Designing a minibinder against a DUF111 family protein

The target is a DUF111 family protein from Bacillota.

Target sequence: MLIQTPTTKKQDRIYKLETNIDDCSGEALGYTMERLFEAGARDVFYHSIYMKKNRPAYQLNVICDETNVEKLEQIIFEETTTIGIRKIKMERSILNRSIQEVKLEYGTVKVKQCELPNGSRYYPEYESVAELSRKYQIPYQQMYQKVLIDCKEMLERNPSR

Starting binder sequence: GYSPEFRRRAREKGKRYAVRFMDYYVHGLDLLTEADDLEAEFAAEGENNEELLRYARYLGFRRYRRFYRRNFQ

A model of the two together, with the target as the first chain:
Amino acid sequence: MLIQTPTTKKQDRIYKLETNIDDCSGEALGYTMERLFEAGARDVFYHSIYMKKNRPAYQLNVICDETNVEKLEQIIFEETTTIGIRKIKMERSILNRSIQEVKLEYGTVKVKQCELPNGSRYYPEYESVAELSRKYQIPYQQMYQKVLIDCKEMLERNPSR
Amino acid sequence: GYSPEFRRRAREKGKRYAVRFMDYYVHGLDLLTEADDLEAEFAAEGENNEELLRYARYLGFRRYRRFYRRNFQ
Repeated sequence: MLIQTPTTKKQDRIYKLETNIDDCSGEALGYTMERLFEAGARDVFYHSIYMKKNRPAYQLNVICDETNVEKLEQIIFEETTTIGIRKIKMERSILNRSIQEVKLEYGTVKVKQCELPNGSRYYPEYESVAELSRKYQIPYQQMYQKVLIDCKEMLERNPSR
Repeated sequence: GYSPEFRRRAREKGKRYAVRFMDYYVHGLDLLTEADDLEAEFAAEGENNEELLRYARYLGFRRYRRFYRRNFQ
């Protein structure tokens, strides 16, 4: 099936730094991750891997802007035992999207509207739904479904708003 | 480093990052995209100091993780 999804190609020079670490405690890895976030990493995560001879290890992953690469690499070298970091230039394809403010009978909500080839997808803002859930004492899941249906109906009736 | 006004602005923006990062958690949206969209809003409001926003993003992430651990785990 061929689907043309309306997207924007992001040219902001994002990099992924990755390295395998096989002799770091979870506590030390957590400290390293905090330093990386503080230094401006866009995202930091790790996952378990098994290296040669079935040795358990972690792969540390850092998403960052090009201008931050050197600073973040220095932190990784300082805080871990790695001697090498793999550096991957990334591009992103991102759905065209907007934030809509919808006035419903029972309150105003913010909704992220994302564009797909055959329609839109809607993500009601958590805080908008949570406020209504508290105000009307309706469970969050139930309020979310009501808001989603009503927002979709309103926005699709007037798509240019 | 940072001046008191810089820190104050960064904390104010950090609260807005934290709110936006809740949508990342709840909907499984992309963390980078949520930050990009919020930063476009800040630029429209006249805030475009990259260093300030980078620090505010960290403060927002830290605040979001504390709130998440306390209320959703």

All structures, and every gain, loss or tie, are computed rather than measured.

Trial 1 makes the binder substitutions R20→I, L32→D and F61→I. R20 grazes target I99, L32 nestles among target I14, R42, I63 and R92, and F61 rests on target F37. Do these substitutions sacrifice binding strength?

Prediction: Yes, a great deal, so the starting design remains the baseline, the design to beat. No reliable complex emerges. Putting a charge in L32's partly hydrophobic pocket is a plausible cause.

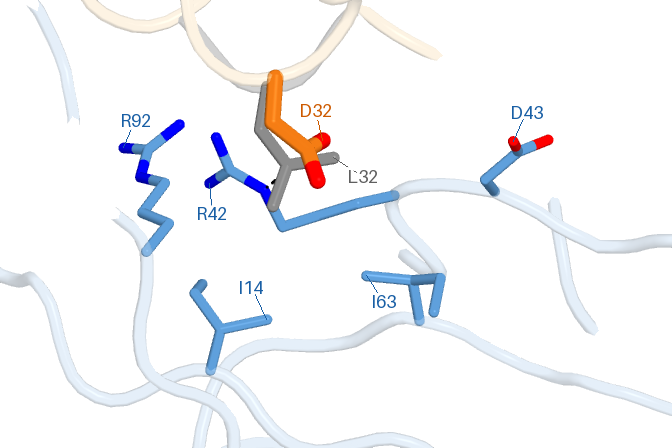
L32→D beside target I14, R42, I63 and R92, with the old side chain gray, the new one orange and target residues blue. Throughout, dashed lines are the polar contacts of just the one model drawn; the text goes by what most predictions agree on, which may be fewer bonds.

Trial 2 tries V19→T, R54→H and R57→I. V19 brushes target E127, while R54 and R57, in helix 3, meet target G40, R57 hydrogen-bonding to its backbone. Does this variant enhance binding?

Prediction: No, it greatly reduces binding. The binder's placement becomes uncertain, perhaps partly because isoleucine's side chain cannot supply that hydrogen bond.

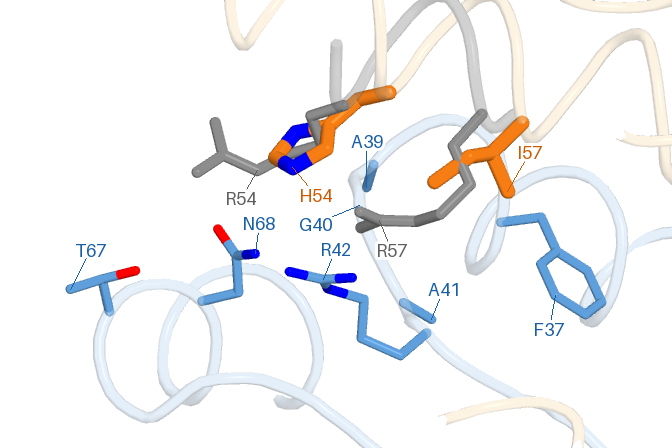
R54→H and R57→I near target F37, G40 and R42.

Trial 3 combines L32→A, D36→L and R62→E. Near the pocket residue L32 in helix 2, D36 forms salt bridges with target R42 and R92; R62 skims target E34. True or false: the binder no longer binds as well as the baseline.

Prediction: True, it binds less well. There is no dependable structure, but an underfilled pocket and lost salt bridges could both contribute.

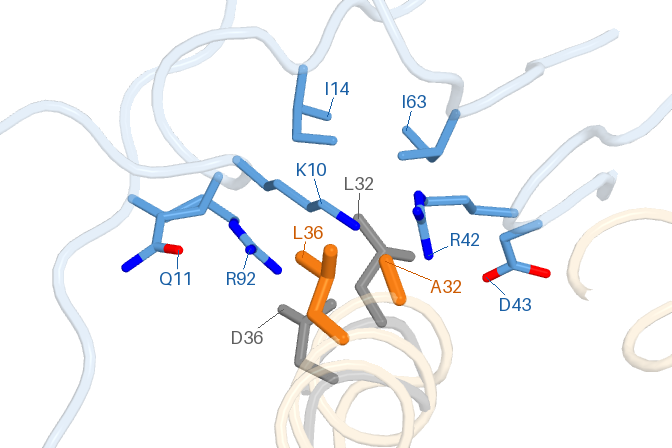
D36→L and L32→A with target I14, R42, I63 and R92.

Trial 4 introduces L32→V in the pocket, E41→Q at a glancing contact with target I99, and R57→W at the bond to target G40. Is the set affinity-enhancing, affinity-reducing or affinity-neutral?

Prediction: Roughly affinity-neutral, and the baseline stays. V32 keeps leucine's partners, and W57 hydrogen-bonds to the backbone of target F37 while lying against G40 and R42. Both seem able to fill their predecessors' roles.

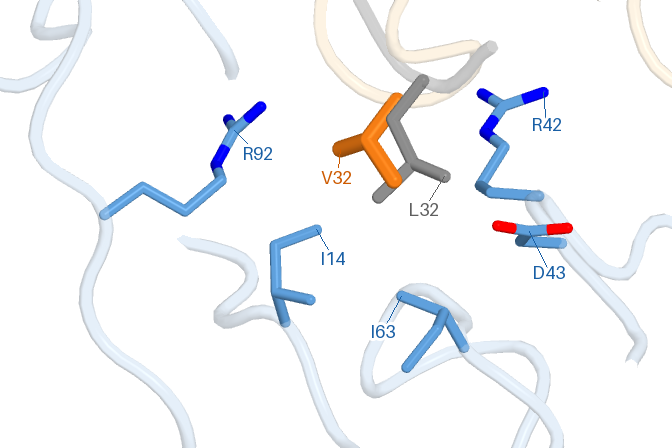
L32→V among target I14, R42, I63 and R92.

Trial 5 makes T33→D, E34→D and F72→Y. In helix 2, T33 touches target I94 and R97, and binder E34 pairs with target K112; F72 grazes target Y126. Does this sacrifice binding strength?

Prediction: Yes, heavily. The binder finds no convincing position, so contacts cannot explain the loss.

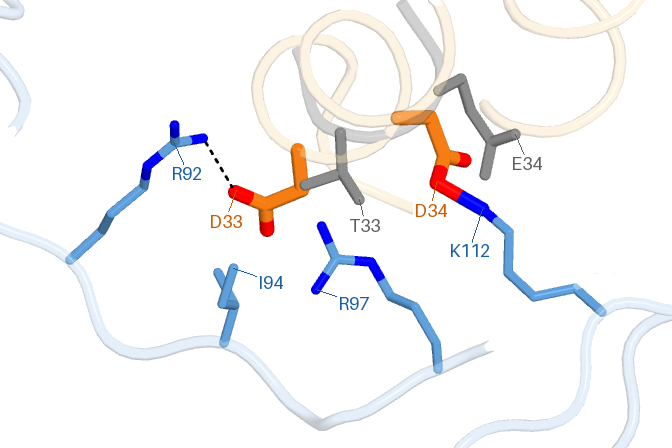
T33→D and E34→D beside target R92, I94, R97 and K112.

Trial 6 tests L29→F, R65→L and F67→W. Loop residue L29 leans on target Y123; in helix 3, R65 brushes target E34 and F67 has no lasting partner. Does this variant enhance binding?

Prediction: Yes, it enhances binding, and all three substitutions enter the baseline. F29 reaches target K112 as well as Y123, W67 sits against target Y126 and hydrogen-bonds to it, and L65 makes no stable contact. Either larger ring may help by covering more surface.

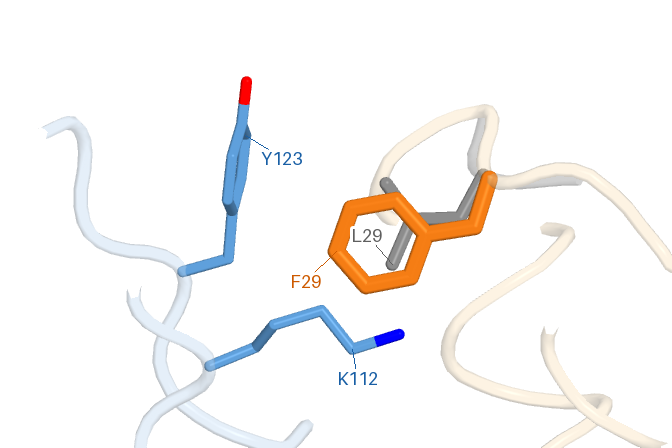
L29→F with target K112 and Y123.

Trial 7 brings V19→S, L31→M and A35→S. V19, in helix 1, lies against target E125 and E127; in helix 2, L31 meets target D43 and A35 skims target R42. True or false: binding falls below the baseline's.

Prediction: False; it binds about as well, and nothing is carried forward. S19 hydrogen-bonds to both glutamates, M31 adds target F37, and S35 bonds to target R42. L32 loses target I63, possibly offsetting these gains.

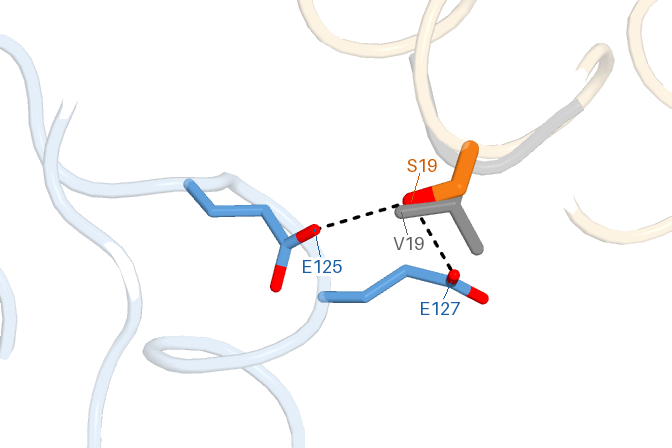
V19→S beside target E125 and E127.

Trial 8 repeats V19→S and L31→M, now with T33→D, where threonine rests on target R97. Does this raise affinity, lower it or leave it alone?

Prediction: It lowers affinity. S19 makes the same bonds, but M31 misses target F37. D33 bridges to target R92 as binder D30 loses that partner, and L32 gives up target I63 and a backbone bond to target R42. The new bridge seems only to replace an old one while the pocket loosens.

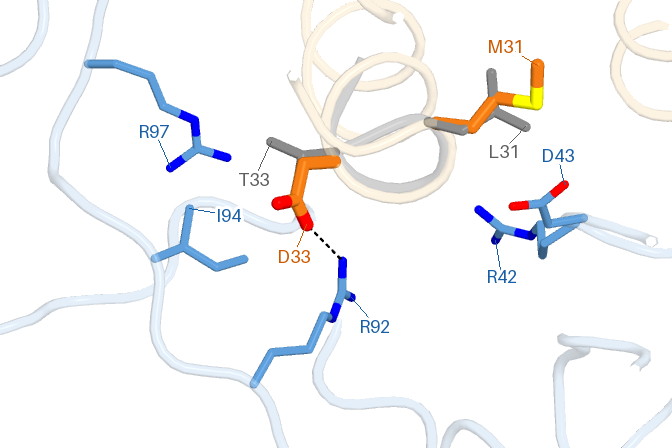
T33→D and L31→M near target D43, R92, I94 and R97.

Trial 9 puts T33→D, again beside target R97, with F42→L and N48→K, at helix 2 and loop positions lacking regular target contact. Is binding strength sacrificed?

Prediction: No, strength is roughly preserved, and the baseline stands. D33 again takes target R92 from binder D30, suggesting that this exchange alone does not explain trial 8.

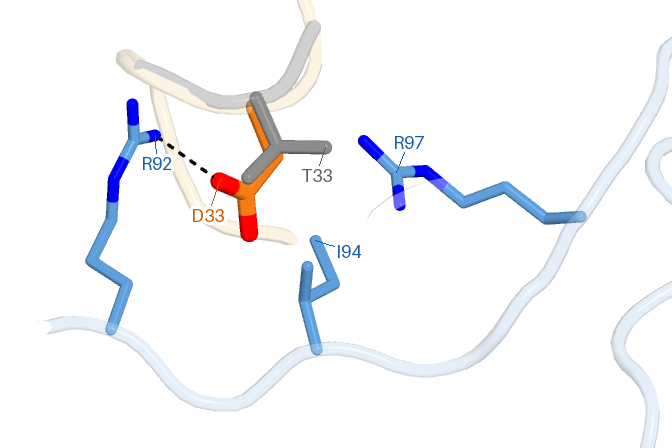
T33→D with target R92, I94 and R97.

Trial 10 joins V19→S, facing the target glutamates, to F29→E and W67→F. F29 covers target K112 and Y123, and W67 holds target Y126. Does this variant enhance binding?

Prediction: No, it sharply reduces binding. E29 and F67 both disengage, and S19 merely touches target E127. Since other trials tolerate serine, the lost aromatic contacts are the likelier cause.

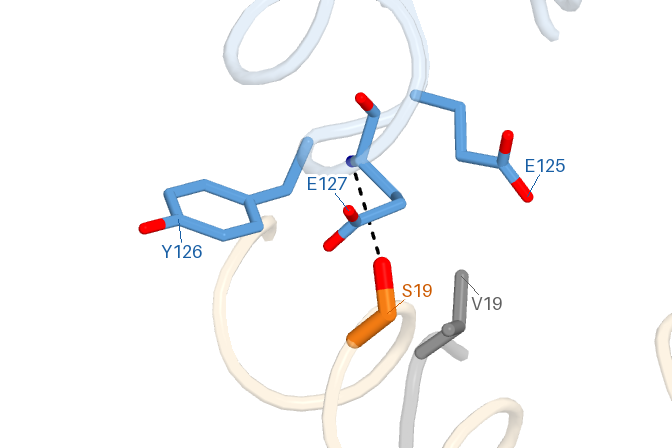
V19→S near target E125, Y126 and E127.

Trial 11 makes H27→M, D37→Y and W67→F. H27, in helix 1, touches target Y123 and Y144 and bonds to the backbone of P124; D37 pairs with target R97, and W67 meets target Y126. True or false: the binder no longer matches the baseline.

Prediction: True, it binds far less well. No trustworthy arrangement appears. Each substitution removes a group that made a polar contact, so any could be responsible.

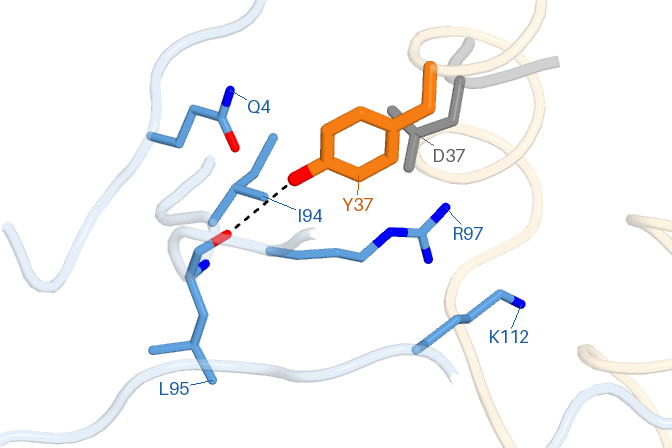
D37→Y beside target I94, R97 and K112.

Trial 12 tries D23→Q, D37→Q and F61→W. D23 sits by the like-charged target E125 and bonds to the backbone of Y126; D37 bridges to target R97, and F61 touches target F37. Is this affinity-enhancing, affinity-reducing or affinity-neutral?

Prediction: Strongly affinity-reducing. Q23 keeps the backbone bond, Q37 shifts to target I99 and K112, and W61 adds target E34. Binder positions 33 and 37 both release target R97, which may outweigh the new contacts.

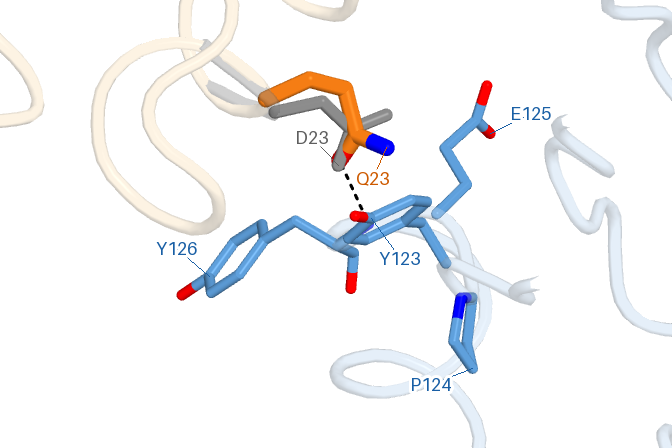
D23→Q with target Y123, P124, E125 and Y126.

Trial 13 places D23→L by target E125 and Y126, L32→H in the pocket, and F61→Y against target F37. Does this cost binding strength?

Prediction: Yes, a large amount. The complex is too uncertain to read, though polar histidine may suit the pocket poorly, and leucine lacks aspartate's hydrogen-bonding group.

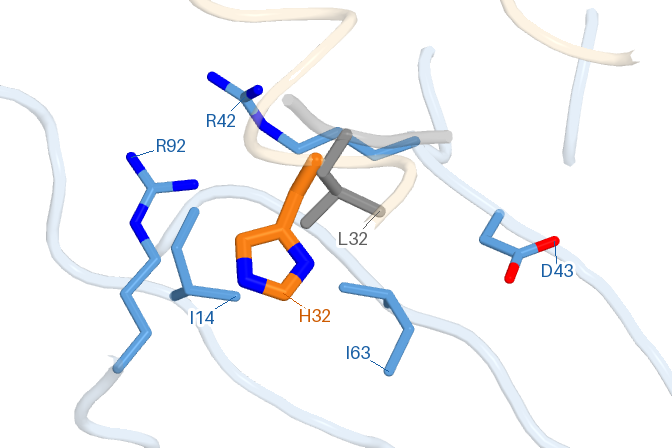
L32→H among target I14, R42, I63 and R92.

Trial 14 combines H27→F by target Y123, P124 and Y144, L32→F in the pocket, and E34→Q at the salt bridge to target K112. Is binding enhanced?

Prediction: No, it is reduced. F27 keeps its neighbours but loses the backbone hydrogen bond, F32 loses target I14, and Q34 holds target K112 by a hydrogen bond alone. Weaker polar pairing and a poorer fit may share the blame.

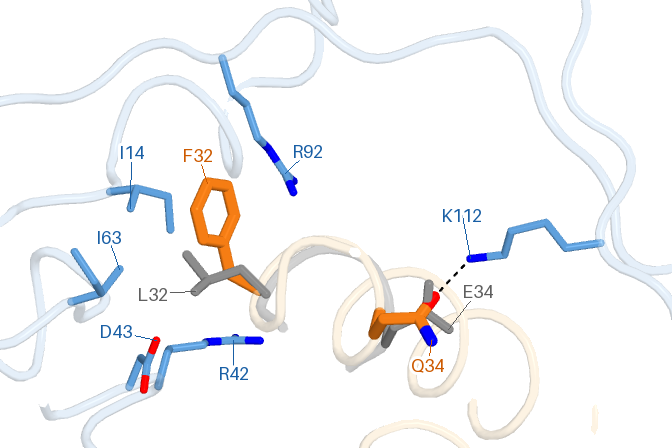
L32→F and E34→Q near target I14, R42, I63, R92 and K112.

Trial 15 sets V19→S by target E125 and E127 and L31→M by target D43, adding L38→V at a helix 2 position without a persistent target partner. True or false: it binds less well than the baseline.

Prediction: False; it binds better and becomes the baseline. S19 bonds to both glutamates, M31 reaches target F37, and binder R16 gains a salt bridge to target E125. Only the third substitution separates this from trials 7 and 8. V38 stays off the target, so any benefit from it is presumably indirect.

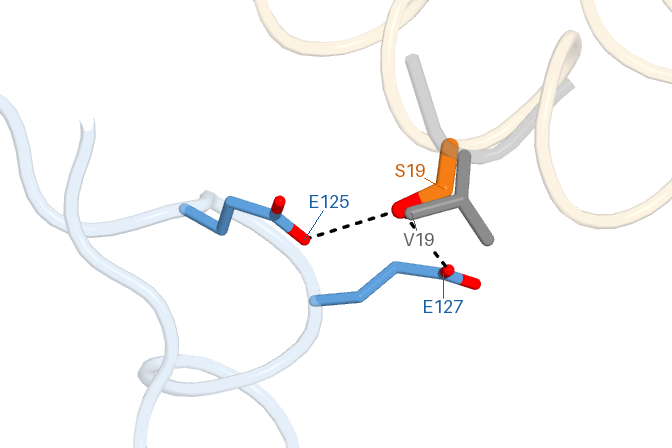
V19→S with target E125 and E127.

Trial 16 tests M22→V, D23→T and M31→F. M22 lies against target Y126 and E127, D23 against target E125 and Y126, and M31 against target F37 and D43. Does affinity rise, fall or hold?

Prediction: It falls steeply, and the baseline stays. T23 keeps aspartate's contacts, but V22 loses target E127 and F31 loses target F37. Binder R16 and S19 also lose bonds to the glutamates. Flexible methionines may fit these surfaces better than branched or rigid replacements.

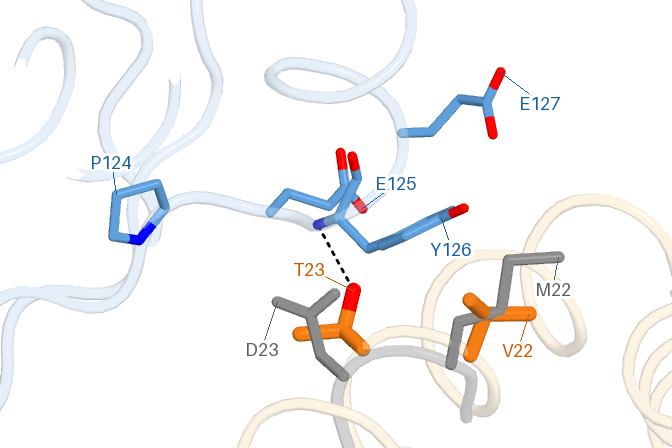
D23→T and M22→V beside target E125, Y126 and E127.

The best design comes from trial 15 and is predicted to bind far better than the start. It carries V19→S, L29→F, L31→M, L38→V, R65→L and F67→W.

Final sequence: GYSPEFRRRAREKGKRYASRFMDYYVHGFDMLTEADDVEAEFAAEGENNEELLRYARYLGFRRYLRWYRRNFQ

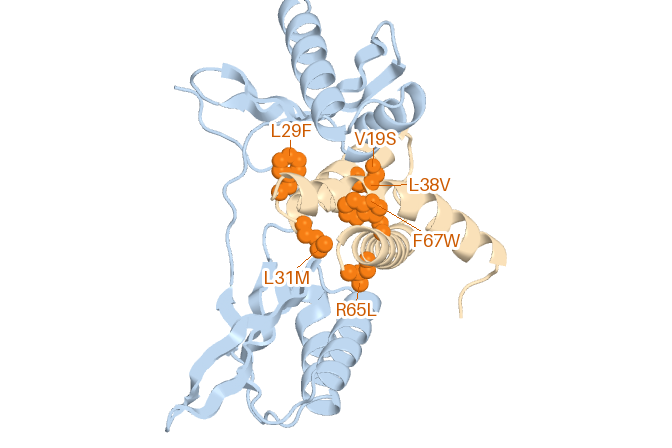
The final complex, with the target pale blue, the binder pale orange and side chains that differ from the start as orange spheres.

What does this target want? Because substitutions come in groups, preferences at single positions are inferences. The predictions favor leucine or valine at binder position 32, with acidic residues at 30, 34, 36 and 37 facing target R42, R92, R97 and K112. They favor binder H27 and F29 around target Y123, M22 and W67 against target Y126, and M31, Y58 and F61 on target F37. Hydrogen-bond donors such as binder S19 and R16 suit the target's E125 and E127 patch, though serine does not ensure a gain.

The predictions disfavor combinations that put a polar, tiny or bulky residue at binder position 32, remove the charges at 36 or 37, replace H27, or strip the aromatic contacts from 29 and 67.